User: How does this starting minibinder sit on its target, a DUF3304 domain-containing protein from Pseudoduganella?

Target: MMAHCLSACAIAESAQLNTYNASIGIVNHTNRYIYATRVGSDAGGHAARYSAGIANMCCVTLPLQWHSGLSLMVQWDMPEGTRHIWKKKEVIVEKYGKPGSVYLHFFPNDEVRIVVTDWVGGSLKHPIQPPDEPSN

Starting design: NLSEEDKEILEILNEMMNELKPLSERVGEVVERLDKKYGKSDSRYKKAARIYKSLFEIAFAILDIYEAIA

This is the structural model for those sequences.
Amino acid sequence: MMAHCLSACAIAESAQLNTYNASIGIVNHTNRYIYATRVGSDAGGHAARYSAGIANMCCVTLPLQWHSGLSLMVQWDMPEGTRHIWKKKEVIVEKYGKPGSVYLHFFPNDEVRIVVTDWVGGSLKHPIQPPDEPSN
Amino acid sequence: NLSEEDKEILEILNEMMNELKPLSERVGEVVERLDKKYGKSDSRYKKAARIYKSLFEIAFAILDIYEAIA
């Protein structure tokens, strides 16, 4: 706690001065279609059920150096027929060692994770394994 | 409870989202194909990606209005 607190405070000050623009990719671990996503004020696109995307949307601003407590507001729409069902959540950005693309990972029960990596969503080298659609 | 006028506006906004959705999906397919064929540095890809992003910006603008009424 103390070491993380001290690191977070120092890194947060530095990060406000040193940032980069990250492309946005989406990985959908749910059986629901995601029509639209937004991270901060920047659109992330859509994702078919159980799909692992590439970072094809520009862009969200991130610090060059990760710091504890770094978070982004994520909003997304999971339509049911002609009804749009909007959700939003402030999501912690998981630690990254170097700049990379932002990947939004959507899980059942409105769980959302954010990782930063150069590996596309379908790669086994991606920090979170790609979606695995259950057998019917 | 919402007024009848507000309910009508919310329905129009929802219909606009439903009209926008298939266009966004078509542009997304174009973006994916251009990326695969030409790569992300190609101007054709970049132009299509700009359209795609703009469509989602419109979608969220519609939803921001929706939330302000509902």

Expert: Two helices make the contact. On helix 1, binder Met17, Lys21 and Ser24 gather around target Tyr35. On helix 2, binder Phe56 and Phe60 cover the target's strand from Tyr35 to Arg38, while binder Lys53 and Asp64 form salt bridges with target Asp42 and Arg38. Every structure and outcome here is predicted, with no binding measurements behind it. Each design mutates the reference, the best binder so far.

User: Is changing Phe56 to Tyr, Phe60 to Met and Asp64 to Pro likely to hurt the interaction?

Expert: Yes, it likely hurts badly, and no reliable pose emerges. Proline cannot keep the salt bridge to target Arg38 and tends to disrupt helices. Both interface rings also change, so the blame cannot be assigned.

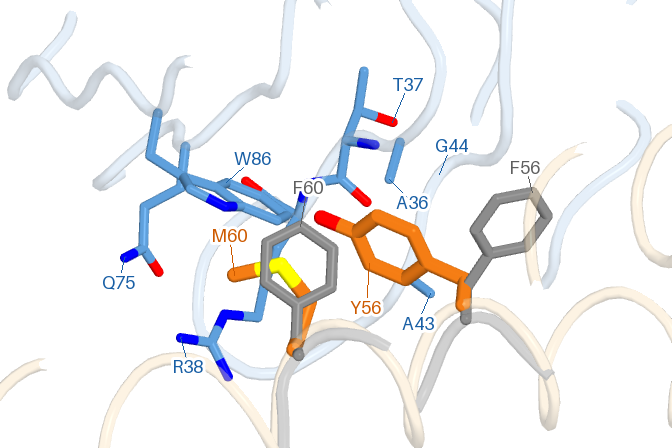
Phe56 to Tyr and Phe60 to Met, overlaid on the earlier pose near target Ala36, Arg38 and Trp86, with old side chains gray, new ones orange and target residues blue. Here and below, any dashes link polar atoms that lie close in one sampled model; a bond that most other predictions lack is treated as absent in the text.

User: Would Glu11 to Leu, Lys21 to Arg and Glu57 to Gly be expected to raise or lower binding?

Expert: Neither; predicted binding is about the same, so the reference stays. Leu11 gives up a salt bridge with target Arg83, and Gly57 a faint touch on Ala43. Arg21 keeps target Tyr35, trades Tyr33 for Pro79 and His84, and hydrogen-bonds to the Gly81 backbone. Gains and losses may cancel.

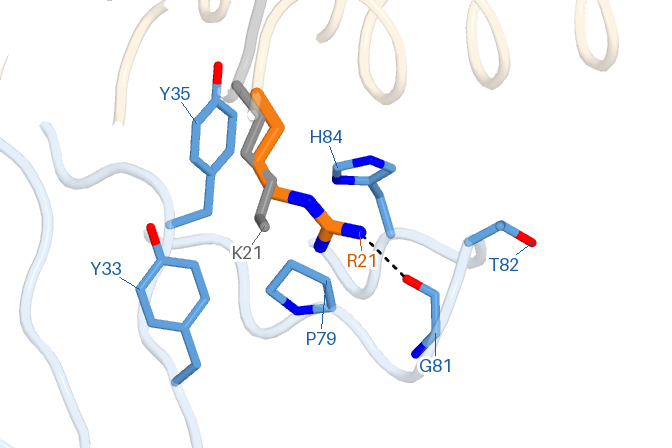
Lys21 to Arg among target Tyr33, Tyr35, Pro79, Gly81 and His84.

User: Tell me if Glu11 to Gly, Glu25 to Gln and Phe56 to Trp compromise predicted binding.

Expert: Yes, predicted binding is compromised, and the pose becomes uncertain. Tryptophan may be too bulky for Phe56's place against target Ala43, Gly45 and His46. However, glycine can loosen a helix, and Gln25 may alter the hydrogen bond to target Tyr33.

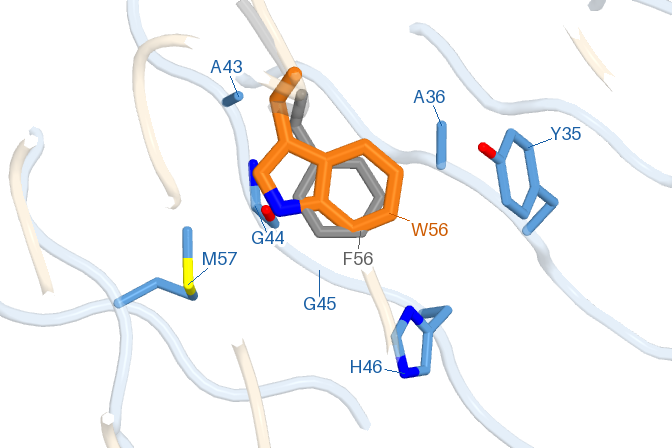
Phe56 to Trp beside target Tyr35, Ala43, Gly45 and His46.

User: Is Asn18 to Tyr likely to hurt?

Expert: Yes, it likely does, leaving no dependable pose. Binder Asn18 hydrogen-bonds to target His84 and the Thr82 backbone. A large ring probably cannot reproduce the short amide's fit against this loop.

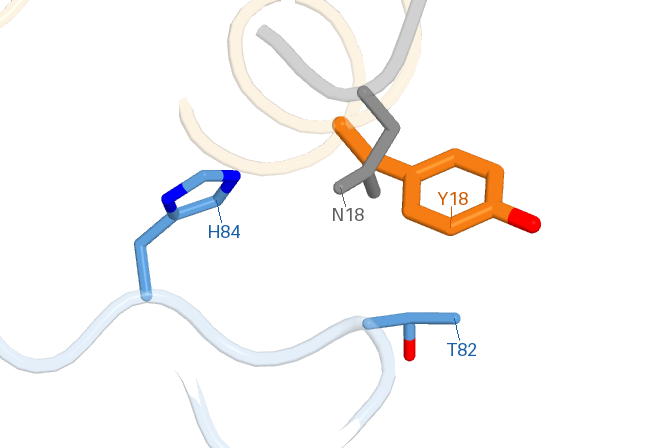
Asn18 to Tyr near target Thr82 and His84.

User: Are Glu11 to Gln, Lys21 to Tyr and Lys53 to Ile predicted to raise or lower binding?

Expert: Lower it, most likely, with the placement unresolved. Isoleucine cannot supply Lys53's salt bridge to target Asp42 or its hydrogen bond to the Cys58 backbone. Tyr21 also puts a rigid ring where a flexible chain lies along target Tyr33 and Tyr35. Either could matter, as could Gln11.

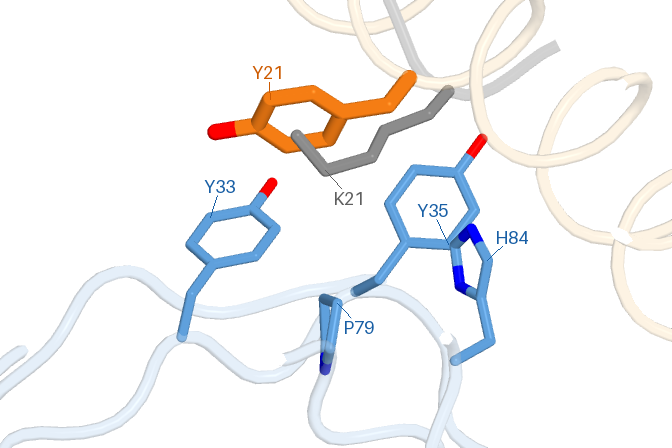
Lys21 to Tyr near target Tyr33, Tyr35, Pro79 and His84.

User: Tell me if Asn14 to Glu and Pro22 to Ile are expected to compromise binding.

Expert: Yes, binding is predicted to weaken, and the model settles on no pose. Binder Asn14 hydrogen-bonds to the target's Thr82 backbone, and glutamate cannot donate such a bond. Pro22 has no lasting target contact, but replacing it could reshape helix 1.

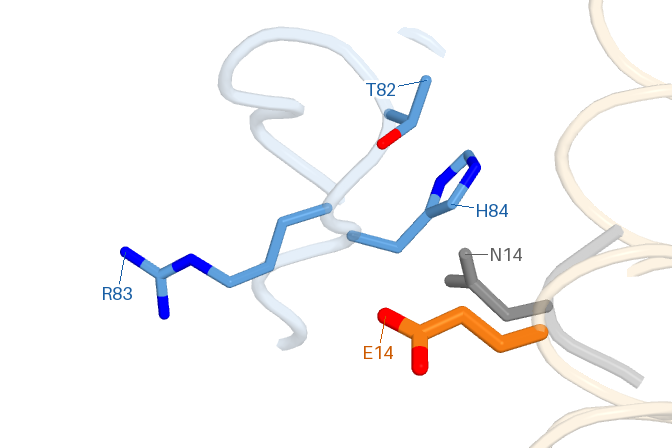
Asn14 to Glu beside target Thr82, Arg83 and His84.

User: Are Asn14 to Glu, Phe56 to Tyr and Glu57 to Phe likely to hurt?

Expert: Yes, they likely hurt, and the pose is again doubtful. Phe57 adds bulk where glutamate only grazes target Ala43, and Tyr56 adds a hydroxyl to a packed ring. Glu14 and Tyr56 each recur from designs predicted to be weaker, which is suggestive but isolates neither.

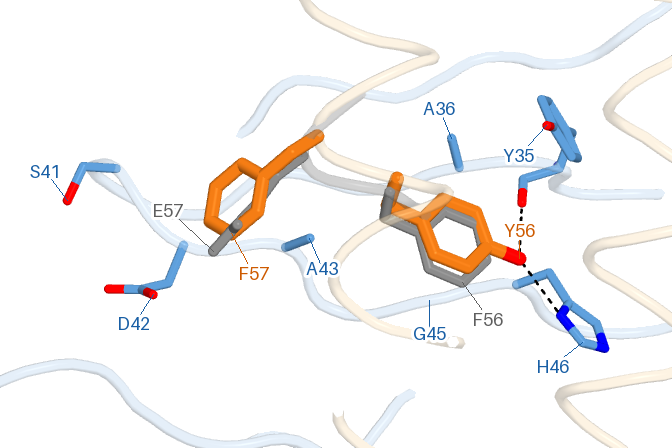
Phe56 to Tyr and Glu57 to Phe near target Tyr35, Asp42, Ala43 and His46.

User: Would Met17 to Ser, Asn18 to Gln and Asp64 to Val be expected to raise or lower binding?

Expert: Lower it sharply, most likely, with no trustworthy pose. Serine is probably too short to fill Met17's place among target Tyr35, His84 and Trp86. Gln18 lengthens the amide that bonds to the target's Thr82 loop, and Val64 cannot pair with its Arg38.

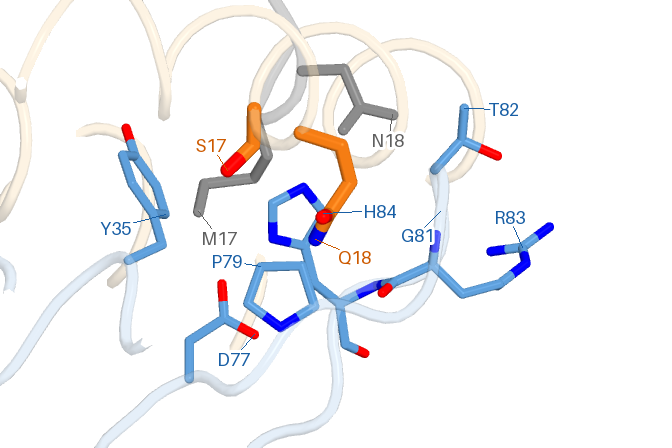
Met17 to Ser and Asn18 to Gln, overlaid on the earlier pose near target Tyr35, Thr82 and His84.

User: Tell me if Met17 to Tyr, Phe60 to Trp and Leu63 to Lys compromise modelled binding.

Expert: They don't; predicted binding strengthens, and this becomes the reference. Tyr17 keeps methionine's neighbors and adds hydrogen bonds to target Asp77 and Trp86. Trp60 extends to target Gln75 and Trp76 and hydrogen-bonds to the Thr37 backbone. Both rings combine broad packing with a polar group, which plausibly suits these strands. Lys63 still rests on target Trp86, though near the like charge of Arg38.

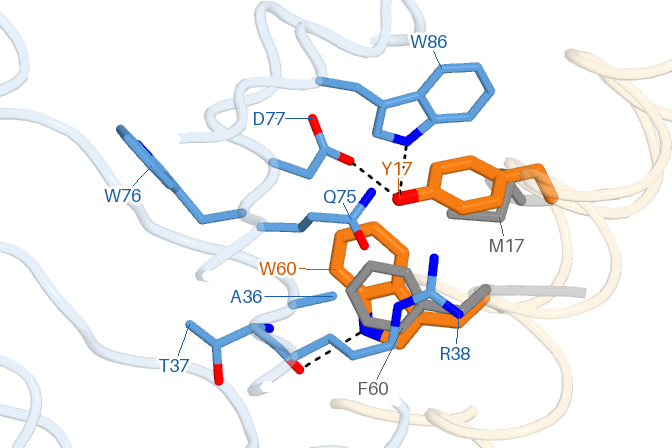
Phe60 to Trp and Met17 to Tyr with target Thr37, Gln75, Trp76, Asp77 and Trp86.

User: Is Phe56 to Leu likely to hurt?

Expert: No, it should actually help, and it is carried forward. Leucine keeps target Gly45 and Met57 but lets go of Tyr35, Ala36 and His46. Meanwhile, binder Glu25 settles against target Tyr33 and Tyr35, and binder Tyr52 against Gly45. A smaller side chain may let the helices seat better, consistent with the poorer predictions for the Tyr56 and Trp56 designs.

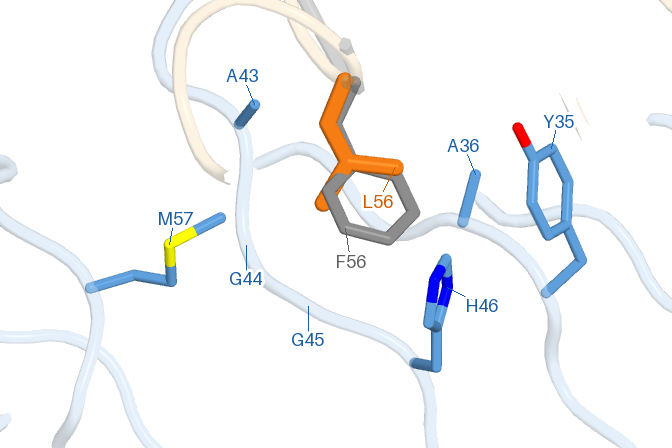
Phe56 to Leu beside target Tyr35, Gly45, His46 and Met57.

User: Is returning Trp60 to Phe predicted to raise or lower binding?

Expert: Lower it greatly, most likely. Phenylalanine loses target Gln75, Trp76 and the Thr37 backbone hydrogen bond. It gains target Trp86, and binder Lys53 regains its salt bridge to Asp42, but these evidently fall short. This isolates the value of Trp60, which stays.

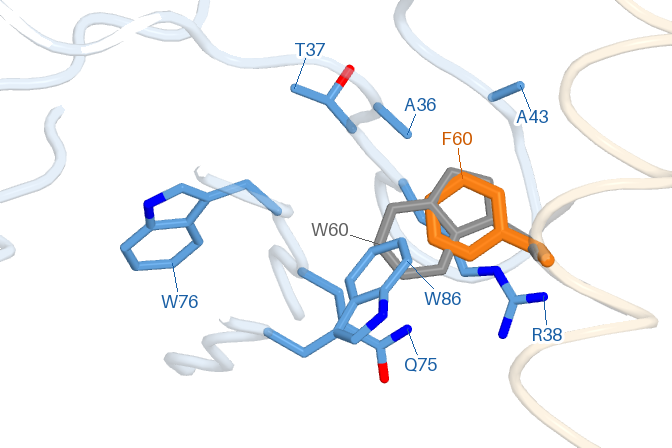
Trp60 to Phe near target Thr37, Gln75, Trp76 and Trp86.

User: Tell me if Ser24 to Phe is expected to compromise binding.

Expert: Yes, severely in the prediction, and no convincing pose remains. Binder Ser24 hydrogen-bonds to target Tyr35. Phenylalanine lacks the hydroxyl and probably crowds that ring.

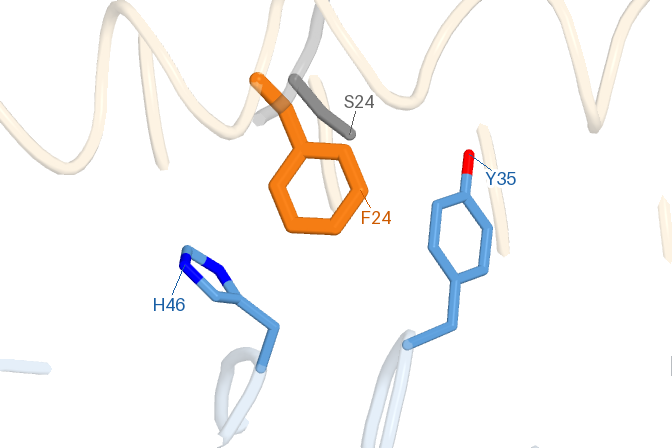
Ser24 to Phe beside target Tyr35 and His46.

User: Are Asn18 to Leu and Lys53 to Val likely to hurt?

Expert: Yes, they likely hurt a great deal, leaving the placement uncertain. In the reference, binder Asn18 hydrogen-bonds to the backbone of target Thr82, and binder Lys53 to that of Ala43 and Cys58. Neither nonpolar replacement can do so, and their effects cannot be separated.

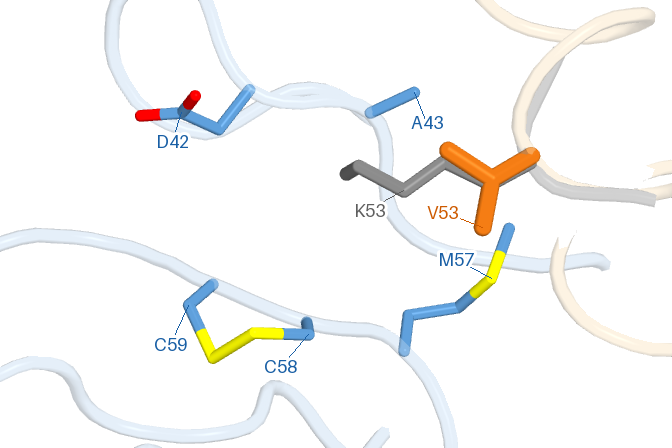
Lys53 to Val, overlaid on the earlier pose near target Ala43, Met57 and Cys58.

User: Would Lys40 to Glu be expected to raise or lower binding?

Expert: Raise it, most likely, making this the reference. The binder's loop residue brushes target Ile54 before and both Ile54 and Ala55 afterward, while binder Leu56 gains contact with Ala36. These small shifts do not really explain the gain.

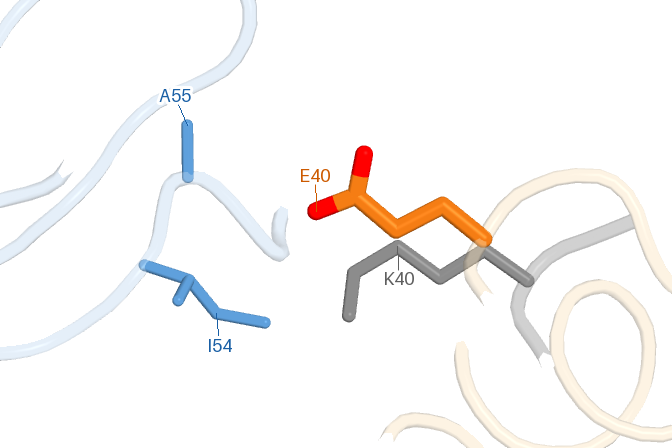
Lys40 to Glu near target Ile54 and Ala55.

User: Tell me if Glu40 to Ser and Lys53 to Ile compromise computed binding.

Expert: Yes, predicted binding falls steeply. Ile53 keeps only target Met57, losing the Cys58 packing and the hydrogen bonds to the Ala43 and Cys58 backbone. Ser40 drifts out of contact, and binder Leu56 leaves target Ala36. Losing lysine's reach seems the likelier cause, though it is not isolated.

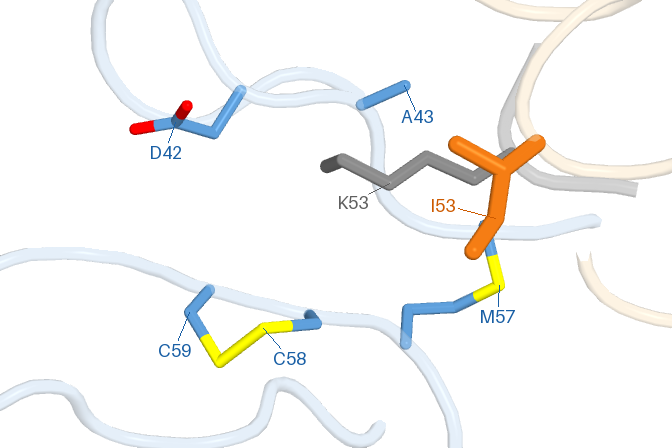
Lys53 to Ile beside target Ala43, Met57 and Cys58.

User: Are Glu25 to Asp, Tyr52 to Ser and Lys53 to Arg likely to hurt?

Expert: Yes, likely by a wide margin, and no firm pose is found. Serine removes the ring lying against target Gly45, His46 and Met57, while the shorter Asp25 may miss target Tyr33. Arg53 keeps the charge, but its broader tip may not fit the same backbone contacts.

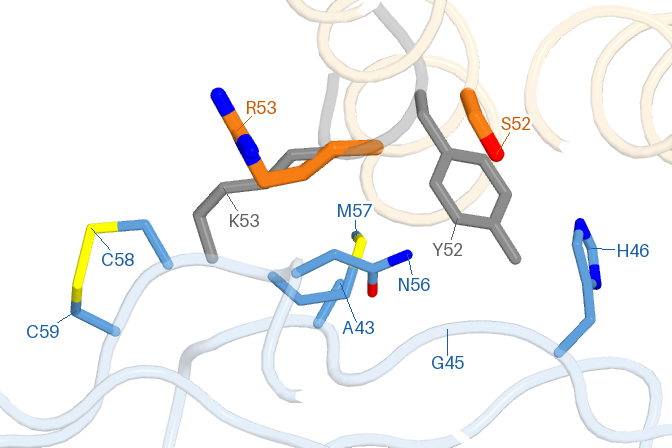
Lys53 to Arg and Tyr52 to Ser near target Ala43, His46, Met57 and Cys58.

User: Are Asn14 to Ile and Ala49 to Val predicted to raise or lower binding?

Expert: Raise it, most likely, so both are kept. Ile14 gives up a hydrogen bond to target His84 and only skims Trp86. Val49 lightly meets target Met57 as well as Asn56. Binder Asn18 switches from target Thr82 to His84, and binder Trp60 gains Trp86. The benefit may come from this resettling, since neither new side chain makes much contact.

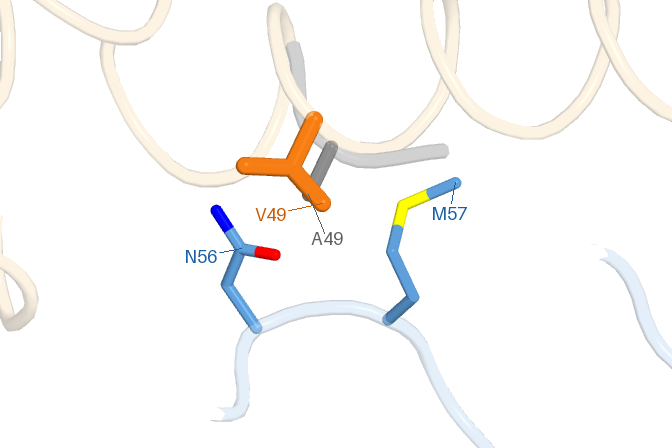
Ala49 to Val near target Asn56 and Met57.

User: Which design is best overall?

Expert: This last one, which is predicted to bind far better than the start and has a confidently modelled interface. It carries Ile14, Tyr17, Glu40, Val49, Leu56, Trp60 and Lys63.

Final design: NLSEEDKEILEILIEMYNELKPLSERVGEVVERLDKKYGESDSRYKKAVRIYKSLLEIAWAIKDIYEAIA

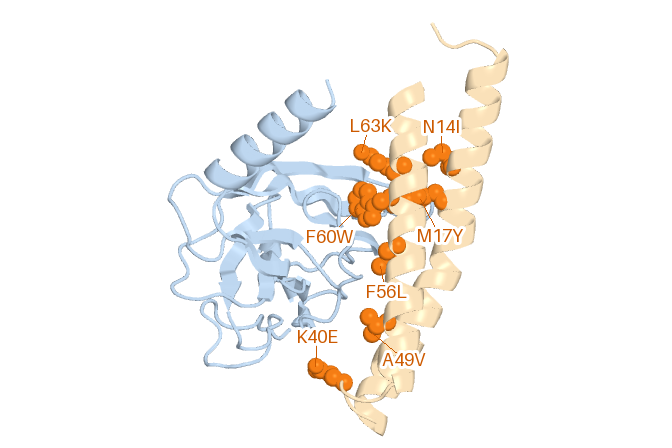
The final complex, with the target pale blue, the binder pale orange and side chains that differ from the start as orange spheres.

User: What does this target want from a binder?

Expert: The predictions favor tryptophan at binder position 60, spanning target Ala36 to Arg38, Gln75 and Trp76 and bonding to the Thr37 backbone. They prefer leucine to phenylalanine at 56, small polar side chains at 18 and 24, and glutamate over lysine at 40.

With less direct evidence, they favor binder Tyr17 bonding to target Asp77 and Trp86, Glu25 beside Tyr33, Tyr52 against His46 and Met57, Lys53 reaching the Ala43 and Cys58 backbone, and Asp64 paired with Arg38. They argue against large rings at binder positions 18 and 24 and, more tentatively, against extra bulk at 56, glutamate at 14 and any of the tested replacements for Lys53.